# Editing a nanobody against a Methanopyri methyltransferase

The surface covered by the nanobody lay across two helical segments of a SAM-dependent methyltransferase from Methanopyri and the loops that follow them. The helices presented hydrophobic side chains flanked by arginines, while the loops presented acidic ones.

Target sequence: MTRSHVVFDVGLYRRLAEELVRDGDVVVEVGAAAGDTTVRLAERAGLVIAFEKSREMFEILRERVEGLDNVVALNEDGFEIGEVLRRTEDVDVVFIDVGGGAQPRLPLALWEAYFRVFEPREIVVRNRRLCRLLGTVEFVEEV

Starting nanobody (VHH) sequence: DVQLQASGGGSVQAGGSLRLSCVASQNIFINLISGWYRQVPGSQRERVALIYQGIIVLAGSVEGRFTISRDNAKNSIYLQMNNLKPEDSAVYYCRAKKRRDYWGQGTQVTVSS

Co-folded model of the target and the binder:
């Protein structure tokens, strides 16, 4: 069963990158930016597929991971599930950090998409507004 | 309790065509990563083609020659194989997957020179 984590800040996000990844895991990272989290994921992962939509940040990412044989850096939108399927049918861990906190819709949509397609062991989403929204949730169930 | 049954294999001359079929006992292909793998004795199974929703991924060695499709009304996926080569000879297995793997029993394809 998938375990999902929604976090407020990048410090906790990166701590989870170090704690949740097991040796040999296939990891997808959406919103890799300059690759600070990417290199932590790559320490234990068997494969990291890192998406960065910004061309400027992607060039930095590509340089940062140049010496890492287990990282595939893609200048694509993380919604391009076909790019993941080209490389693997199995995804163990997903890390999502997009939208700069401005909208919870993008991280939520990515969360749903990756859960639906792969049912990974772990999903980590960093978005402050999404954390706040989820903090208001009460599940009302029939007794 | 989901079963996949592969069929349509056989022997053909190089340059020929075959169409493989995989029928599921339940309607599972609509929402699962589905596709075809092949195996030569002594080797690992290799991916040939995948289909998921509107996304199709083909192995480079078969691109332009093979086509994968899905028929949801018949609970089936298909692999159309054109311009077959001797290196395409293998047992072909269909697969559907999310968390659980479902595999067909395999169908032999033999391509002679």
């Amino acid at each position: 069963m998938t375990r999902s984590h929604v976090v407020f800040d990048v410090g906790l996000y990166r701590r989870l990158a170090e704690e949740l990844v097991r040796d040999g895991d296939v990891v997808v990272e959406v919103g890799a930016a300059a690759g600070d989290t990417t290199v932590r994921l790559a320490e234990r992962a068997g494969l990291v597929i890192a998406f960065e939509k910004s061309r400027e940040m992607f060039e930095i990412l590509r340089e940062r991971v140049e010496g890492l044989d287990n990282v595939v850096a893609l200048n694509e939108d993380g919604f391009e599930i076909g790019e993941v399927l080209r490389r693997t049918e199995d995804v163990d861990v997903v890390f999502i950090d997009v939208g700069g906190g401005a909208q919870p819709r993008l991280p939520l949509a990515l969360w749903e998409a990756y859960f639906r397609v792969f049912e990974p062991r772990e999903i980590v989403v960093r978005n402050r507004r999404l954390c706040r929204l989820l903090g208001t949730v009460e599940f009302v169930e029939e007794v | 309790d989901v079963q996949l049954q592969a069929s349509g294999g056989g022997s053909v001359q190089a340059g020929g065509s075959l169409r493989l079929s995989c029928v599921a006992s339940q309607n599972i292909f609509i929402n699962l990563i589905s596709g075809w793998y092949r195996q030569v004795p002594g080797s690992q199974r290799e991916r040939v083609a995948l289909i998921y929703q509107g996304i199709i991924v083909l192995a480079g060695s078969v691109e332009g020659r093979f086509t994968i499709s899905r028929d949801n009304a018949k609970n089936s996926i298909y692999l159309q194989m054109n311009n077959l080569k001797p290196e395409d000879s293998a047992v072909y297995y269909c697969r559907a997957k999310k968390r659980r793997d479902y595999w067909g029993q395999g169908t032999q394809v033999t391509v002679s020179s």

None of these binders was made or assayed; all structures and binding effects were computed. Residues are numbered sequentially along each chain, without an antibody numbering scheme.

In the starting model, binder residues I33, I55 and V57 gathered around target L85, while binder Y37, R47 and R95 made polar contacts with target E89. Each mutant was compared with its parent, the best design up to that point.

## K98→Y

The binder bearing K98→Y was predicted to stick to the target less well than the parent. In CDR3, K98 had rested against target E119 and formed a salt bridge with it. A neutral aromatic ring may have suited this acidic neighbour less well than a flexible cation, but the mutant could not be placed reliably on the target. The edit was dropped.

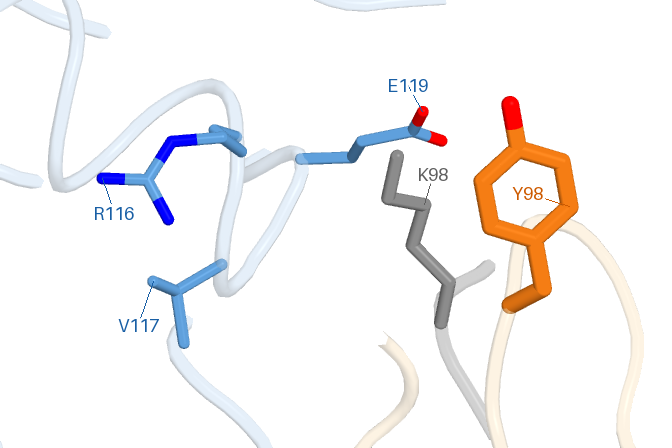
Binder K98→Y near target R116, V117 and E119, with the old side chain gray, the new one orange and target residues blue. Each close-up shows one of several predicted models, with close polar atoms joined by dashes; the description keeps to bonds found in a majority of the models.

## Y52→W and R99→Y

In the mutant with Y52→W and R99→Y, predicted recognition of the target was far poorer. Y52 in CDR2 had hydrogen-bonded to target R116 and lain against V117, whereas R99 in CDR3 had only grazed target M1 and E119. The larger tryptophan may not have fitted, but no dependable model of the complex emerged, and neither edit could be blamed alone. Both were discarded.

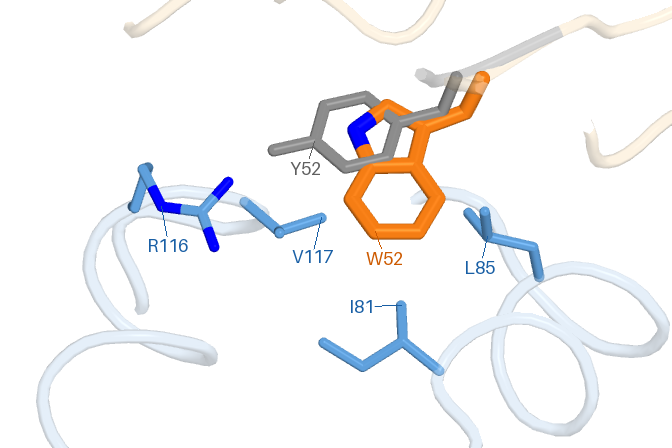
Binder Y52→W with target I81, L85, R116 and V117.

## Y52→W and K97→A

Given Y52→W and K97→A, the binder was expected to bind much more weakly. K97 in CDR3 had leaned on target E89 and D90 and formed a salt bridge with D90, which alanine could not supply. The binding geometry was again uncertain. Tryptophan at 52 was common to this mutant and the previous one, making it a suspect, although it was never tried alone. The parent was retained.

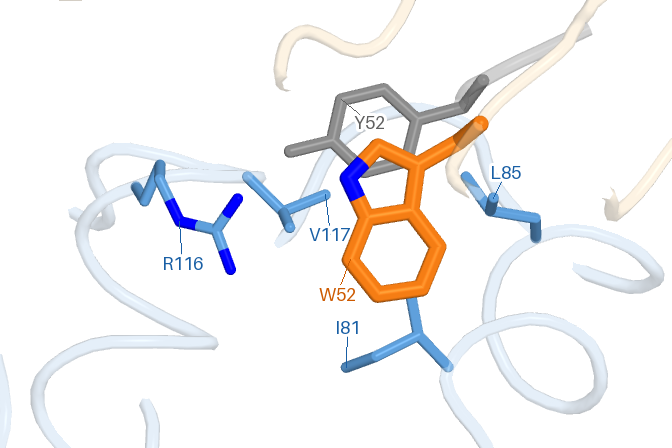
The Y52→W edit beside target residues I81, L85, R116 and V117.

## N31→T

The binder bearing N31→T was predicted to hold the target about as well as the parent. Neither asparagine nor threonine made lasting contact from this CDR1 position, so exchanging these small polar residues probably left the interface undisturbed. The edit was not kept.

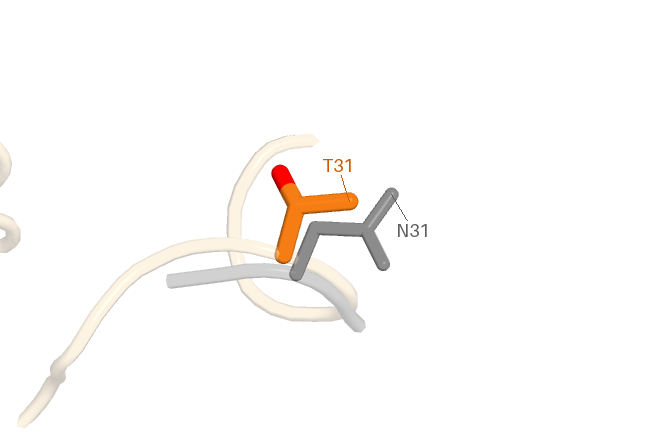
Binder N31→T, with no target residue close enough to be drawn.

## L58→D

In the L58→D mutant, computed recognition was essentially intact. This CDR2 residue followed the contacting V57 in sequence, yet neither leucine nor aspartate engaged the target consistently. That may explain why a switch from hydrophobic to charged was tolerated. The parent kept L58.

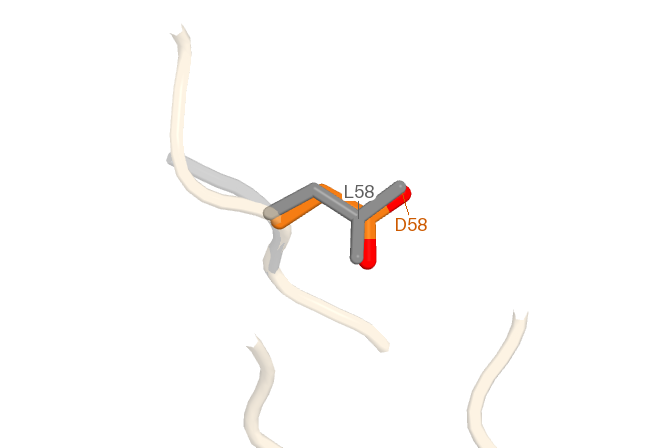
Binder L58→D, with no target residue near enough to show.

## L32→H

Given L32→H, the binder was expected to bind the target better. Neither side chain at this CDR1 position held a stable contact with the target. Elsewhere, binder Y52 settled against target L85, and binder K98 lost its salt bridge to target E119, so that bridge was apparently dispensable. Histidine may have acted indirectly, by altering how the loop sat. This mutant became the parent.

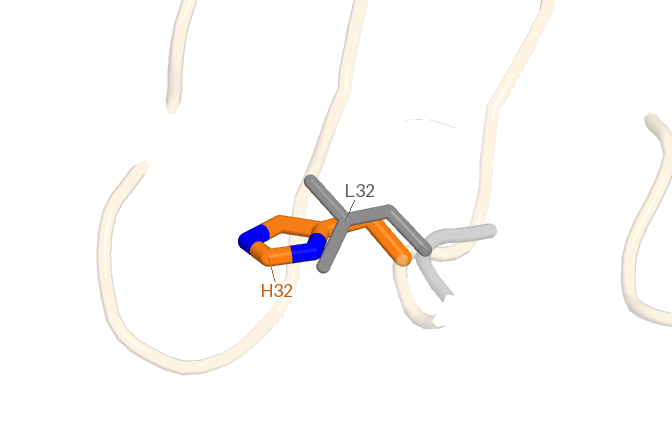
Binder L32→H, with no target residue within drawing distance.

## I30→A and V57→I

The binder bearing I30→A and V57→I was predicted to stick better than the parent. Position 30 in CDR1 had no persistent contact before or after. In CDR2, I57 lay against target L85 and R86 as valine had, while new packing appeared between binder L50 and target L85, and between binder R47 and target E89. Isoleucine's extra carbon may have improved the fit, though the pairing prevented assigning credit. Both edits were carried forward.

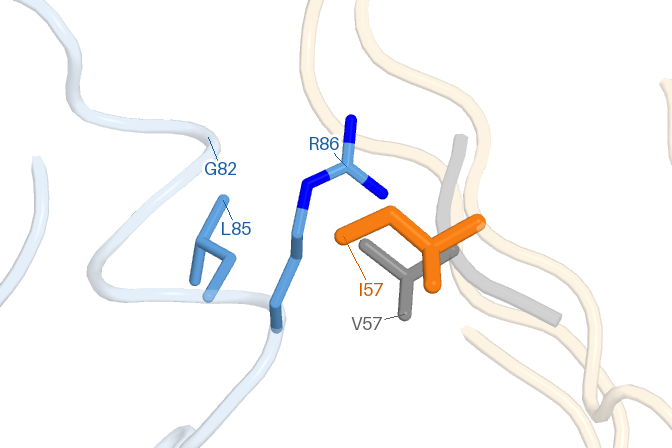
Binder V57→I with target G82, L85 and R86.

## N31→T and R100→D

In the mutant with N31→T and R100→D, predicted recognition was about unchanged. T31 now brushed target R116, where asparagine had made no regular contact, while position 100 in CDR3 found no steady partner with either charge. So light a touch probably contributed little, and neither edit was adopted.

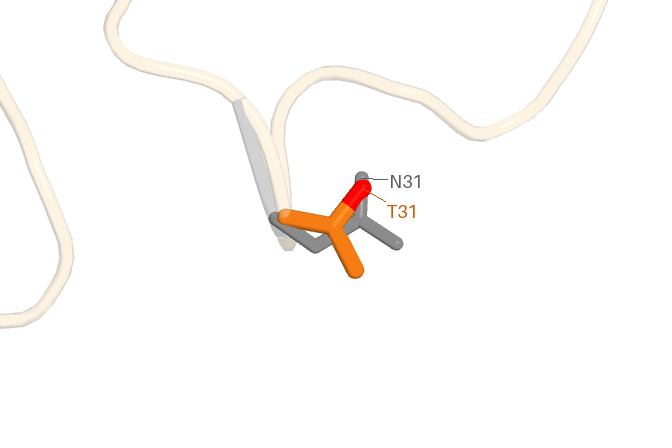
The N31→T edit, with no target residue close enough to appear.

## R100→D

Given R100→D alone, the binder was expected to bind much as before. Neither arginine nor aspartate engaged the target persistently, which suggested that a charge in CDR3 mattered little without a partner nearby. The parent stayed the same.

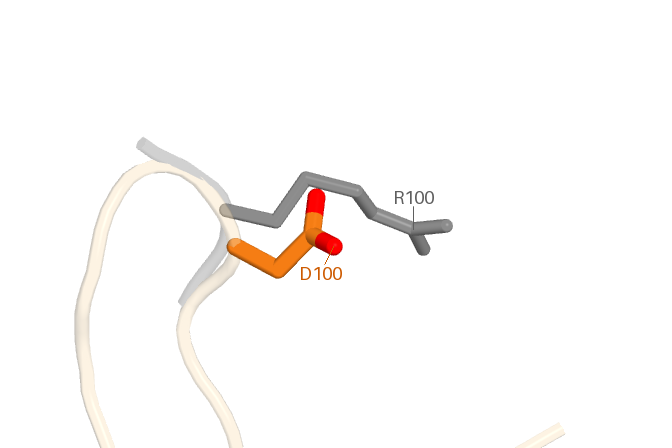
Binder R100→D, with no target residue near enough to be drawn.

## I33→A

The binder bearing I33→A was predicted to hold the target far less well than the parent. From CDR1, I33 had nestled among target L85, E89, V117 and F118, spanning both helical segments. Alanine's lone methyl group presumably left a gap in this largely hydrophobic centre, although the mutant's placement was too uncertain to show it. I33 was retained.

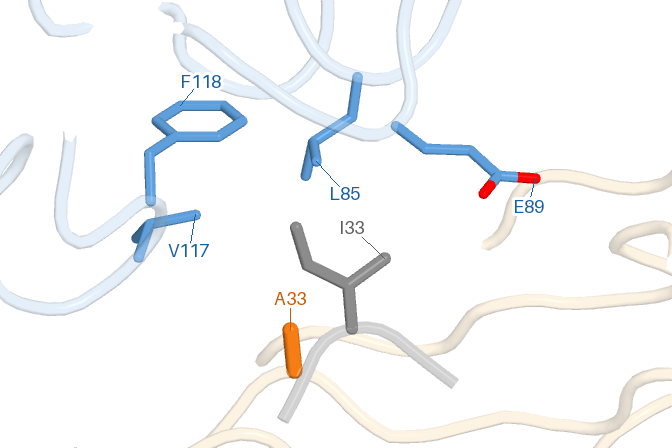
Binder I33→A with target L85, E89, V117 and F118.

## I28→V and D101→S

In the mutant with I28→V and D101→S, computed recognition was better. Position 28 in CDR1 made no lasting contact in either form. D101 in CDR3 had sat near the likewise negative target D90, and neutral serine, which took up no contact of its own, may have relieved a repulsion. Packing against target E89 also shifted from binder R47 to binder Y37. Neither edit was isolated, and both passed into the new parent.

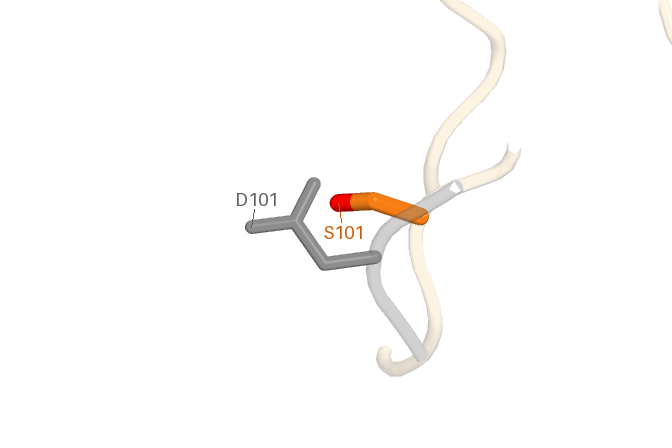
Binder D101→S, with no target residue close enough to show.

## I57→V and S101→D

Given the reversions I57→V and S101→D, the binder was expected to bind far worse. V57 still met target L85 and R86, and D101, like serine, showed no steady contact. Binder K98 lost a hydrogen bond to the backbone of target R116, while binder R47 gained one to that of target R86. These modest shifts did not explain so large a drop. The result implied that I57, S101 or both mattered, and the parent kept them.

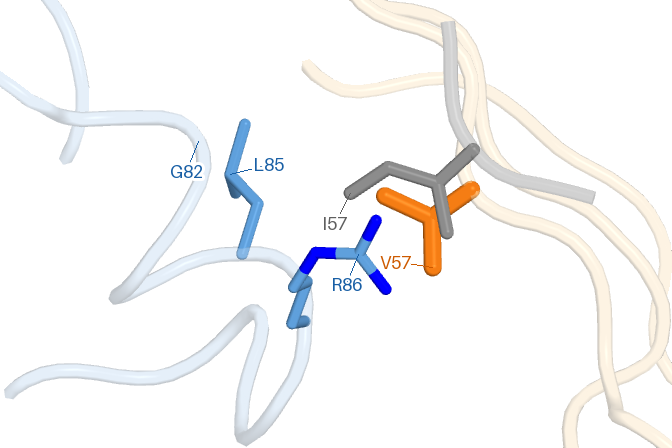
Binder I57→V with target G82, L85 and R86.

## R95→P

The binder bearing R95→P was predicted to stick much less well than the parent. R95 in CDR3 had formed a salt bridge with target E89, and proline offered no contact in its place. Binder K97 switched its salt bridge from target D90 to E89, while binder I33 and Y37 lost their packing against target V117 and E89, respectively. Both the missing charge and proline's constraint on the backbone could have contributed. The edit was rejected.

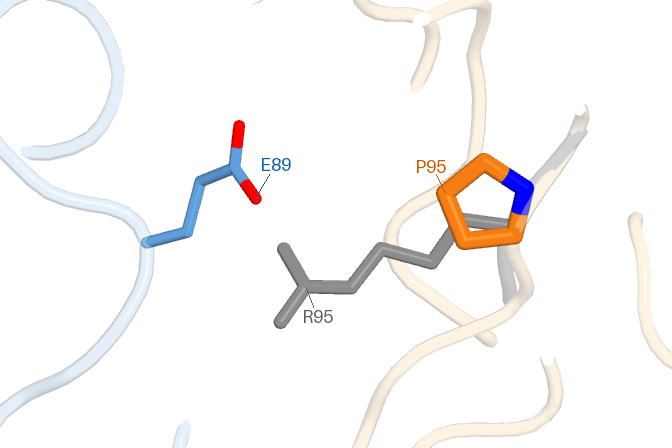
Binder R95→P with target E89.

## I57→L and R99→E

In the mutant with I57→L and R99→E, predicted recognition was far poorer. Leucine preserved the contacts with target L85 and R86, though with a differently branched shape. R99 had hydrogen-bonded to the backbone of target E119, whereas glutamate lay against that residue and brought like charges together. Binder K98 also lost its hydrogen bond to the backbone of target R116. Repulsion was a plausible cause, but a cost from leucine could not be excluded. Neither edit was kept.

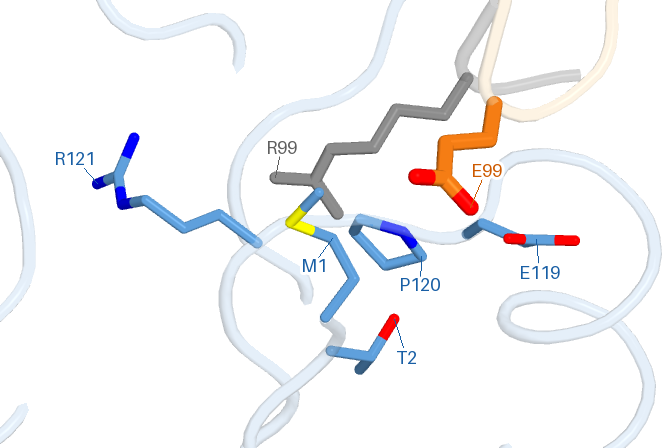
Binder R99→E with target M1, T2, E119, P120 and R121.

## K98→W

Given K98→W, the binder was expected to bind worse. Lysine had lain along target E119 and hydrogen-bonded to the backbone of target R116. Tryptophan only skimmed E119, and binder R99 lost its hydrogen bond to that residue's backbone. As with tyrosine earlier, a ring seemed a poor substitute for a slender, positively charged chain. K98 stayed.

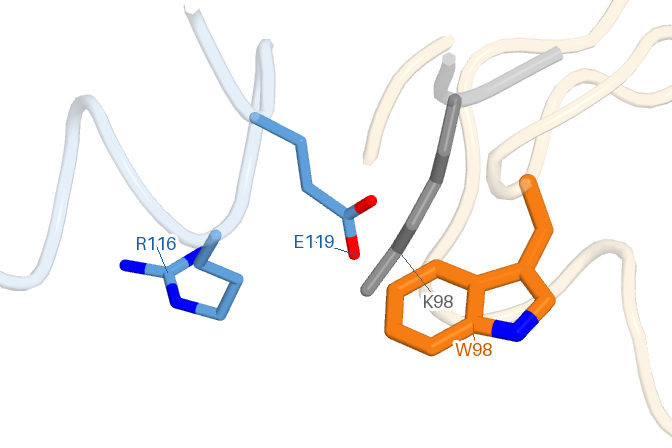
Binder K98→W with target R116 and E119.

## I57→W

The binder bearing I57→W was predicted to hold the target far more weakly than the parent. Tryptophan kept isoleucine's contact with target R86 but gave up L85. Binder Y52 also lost its packing against target L85, as did binder L50 and K97 against target E89. The bulky ring probably kept the surrounding surfaces from closing together, and the edit was discarded.

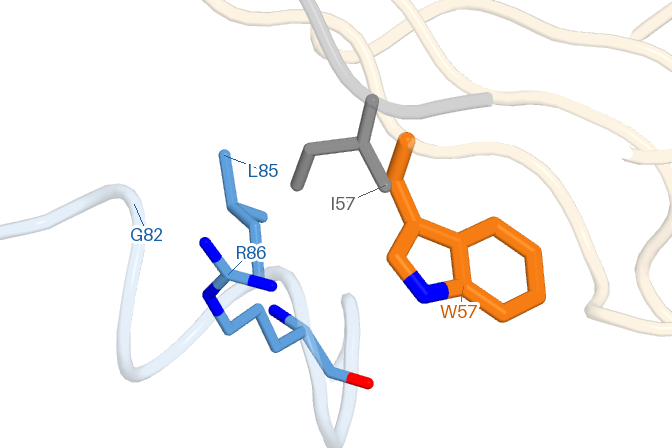
Binder I57→W with target G82, L85 and R86.

## I28→V, I30→A, L32→H, V57→I and D101→S together

The best design combined these edits. It was predicted to bind far better than the starting nanobody, and its interface was modelled with confidence.

Final sequence: DVQLQASGGGSVQAGGSLRLSCVASQNVFANHISGWYRQVPGSQRERVALIYQGIIILAGSVEGRFTISRDNAKNSIYLQMNNLKPEDSAVYYCRAKKRRSYWGQGTQVTVSS

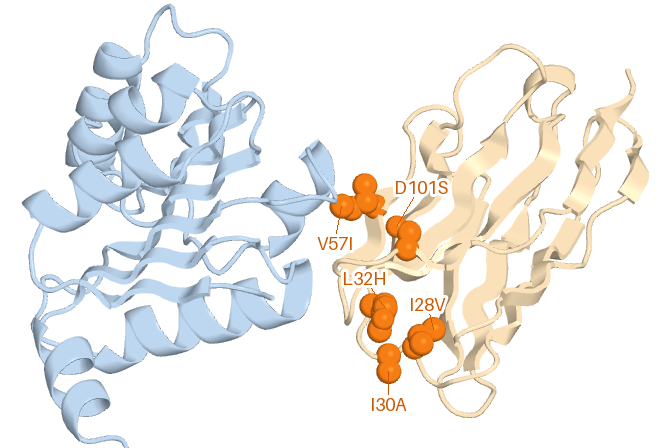
The whole final complex, with the target pale blue, the binder pale orange and side chains that differ from the start as orange spheres.

## What the target wanted from a binder

The predictions favored closely fitted hydrophobic side chains around target L85, supplied by binder I33, L50, Y52, I55 and I57. Isoleucine was the preferred residue among those tried at 33 and 57, although valine and leucine at 57 were compared with it only in paired edits.

Along the acidic loops, the favored designs offered positive charges and hydrogen-bond donors. Binder R95 and the framework residues Y37 and R47 engaged target E89, binder K97 paired with target D90, and binder K98 and R99 reached the backbone of target R116 and E119, respectively. Outside the direct contacts, the predictions favored histidine at binder position 32 and, less certainly, a neutral residue at 101.

Within the binder, they argued against alanine at 33, tryptophan at 57, proline at 95 and aromatic rings at 98. On the evidence of paired edits only, they also cautioned against tryptophan at 52, loss of the lysine at 97, and tyrosine or glutamate at 99.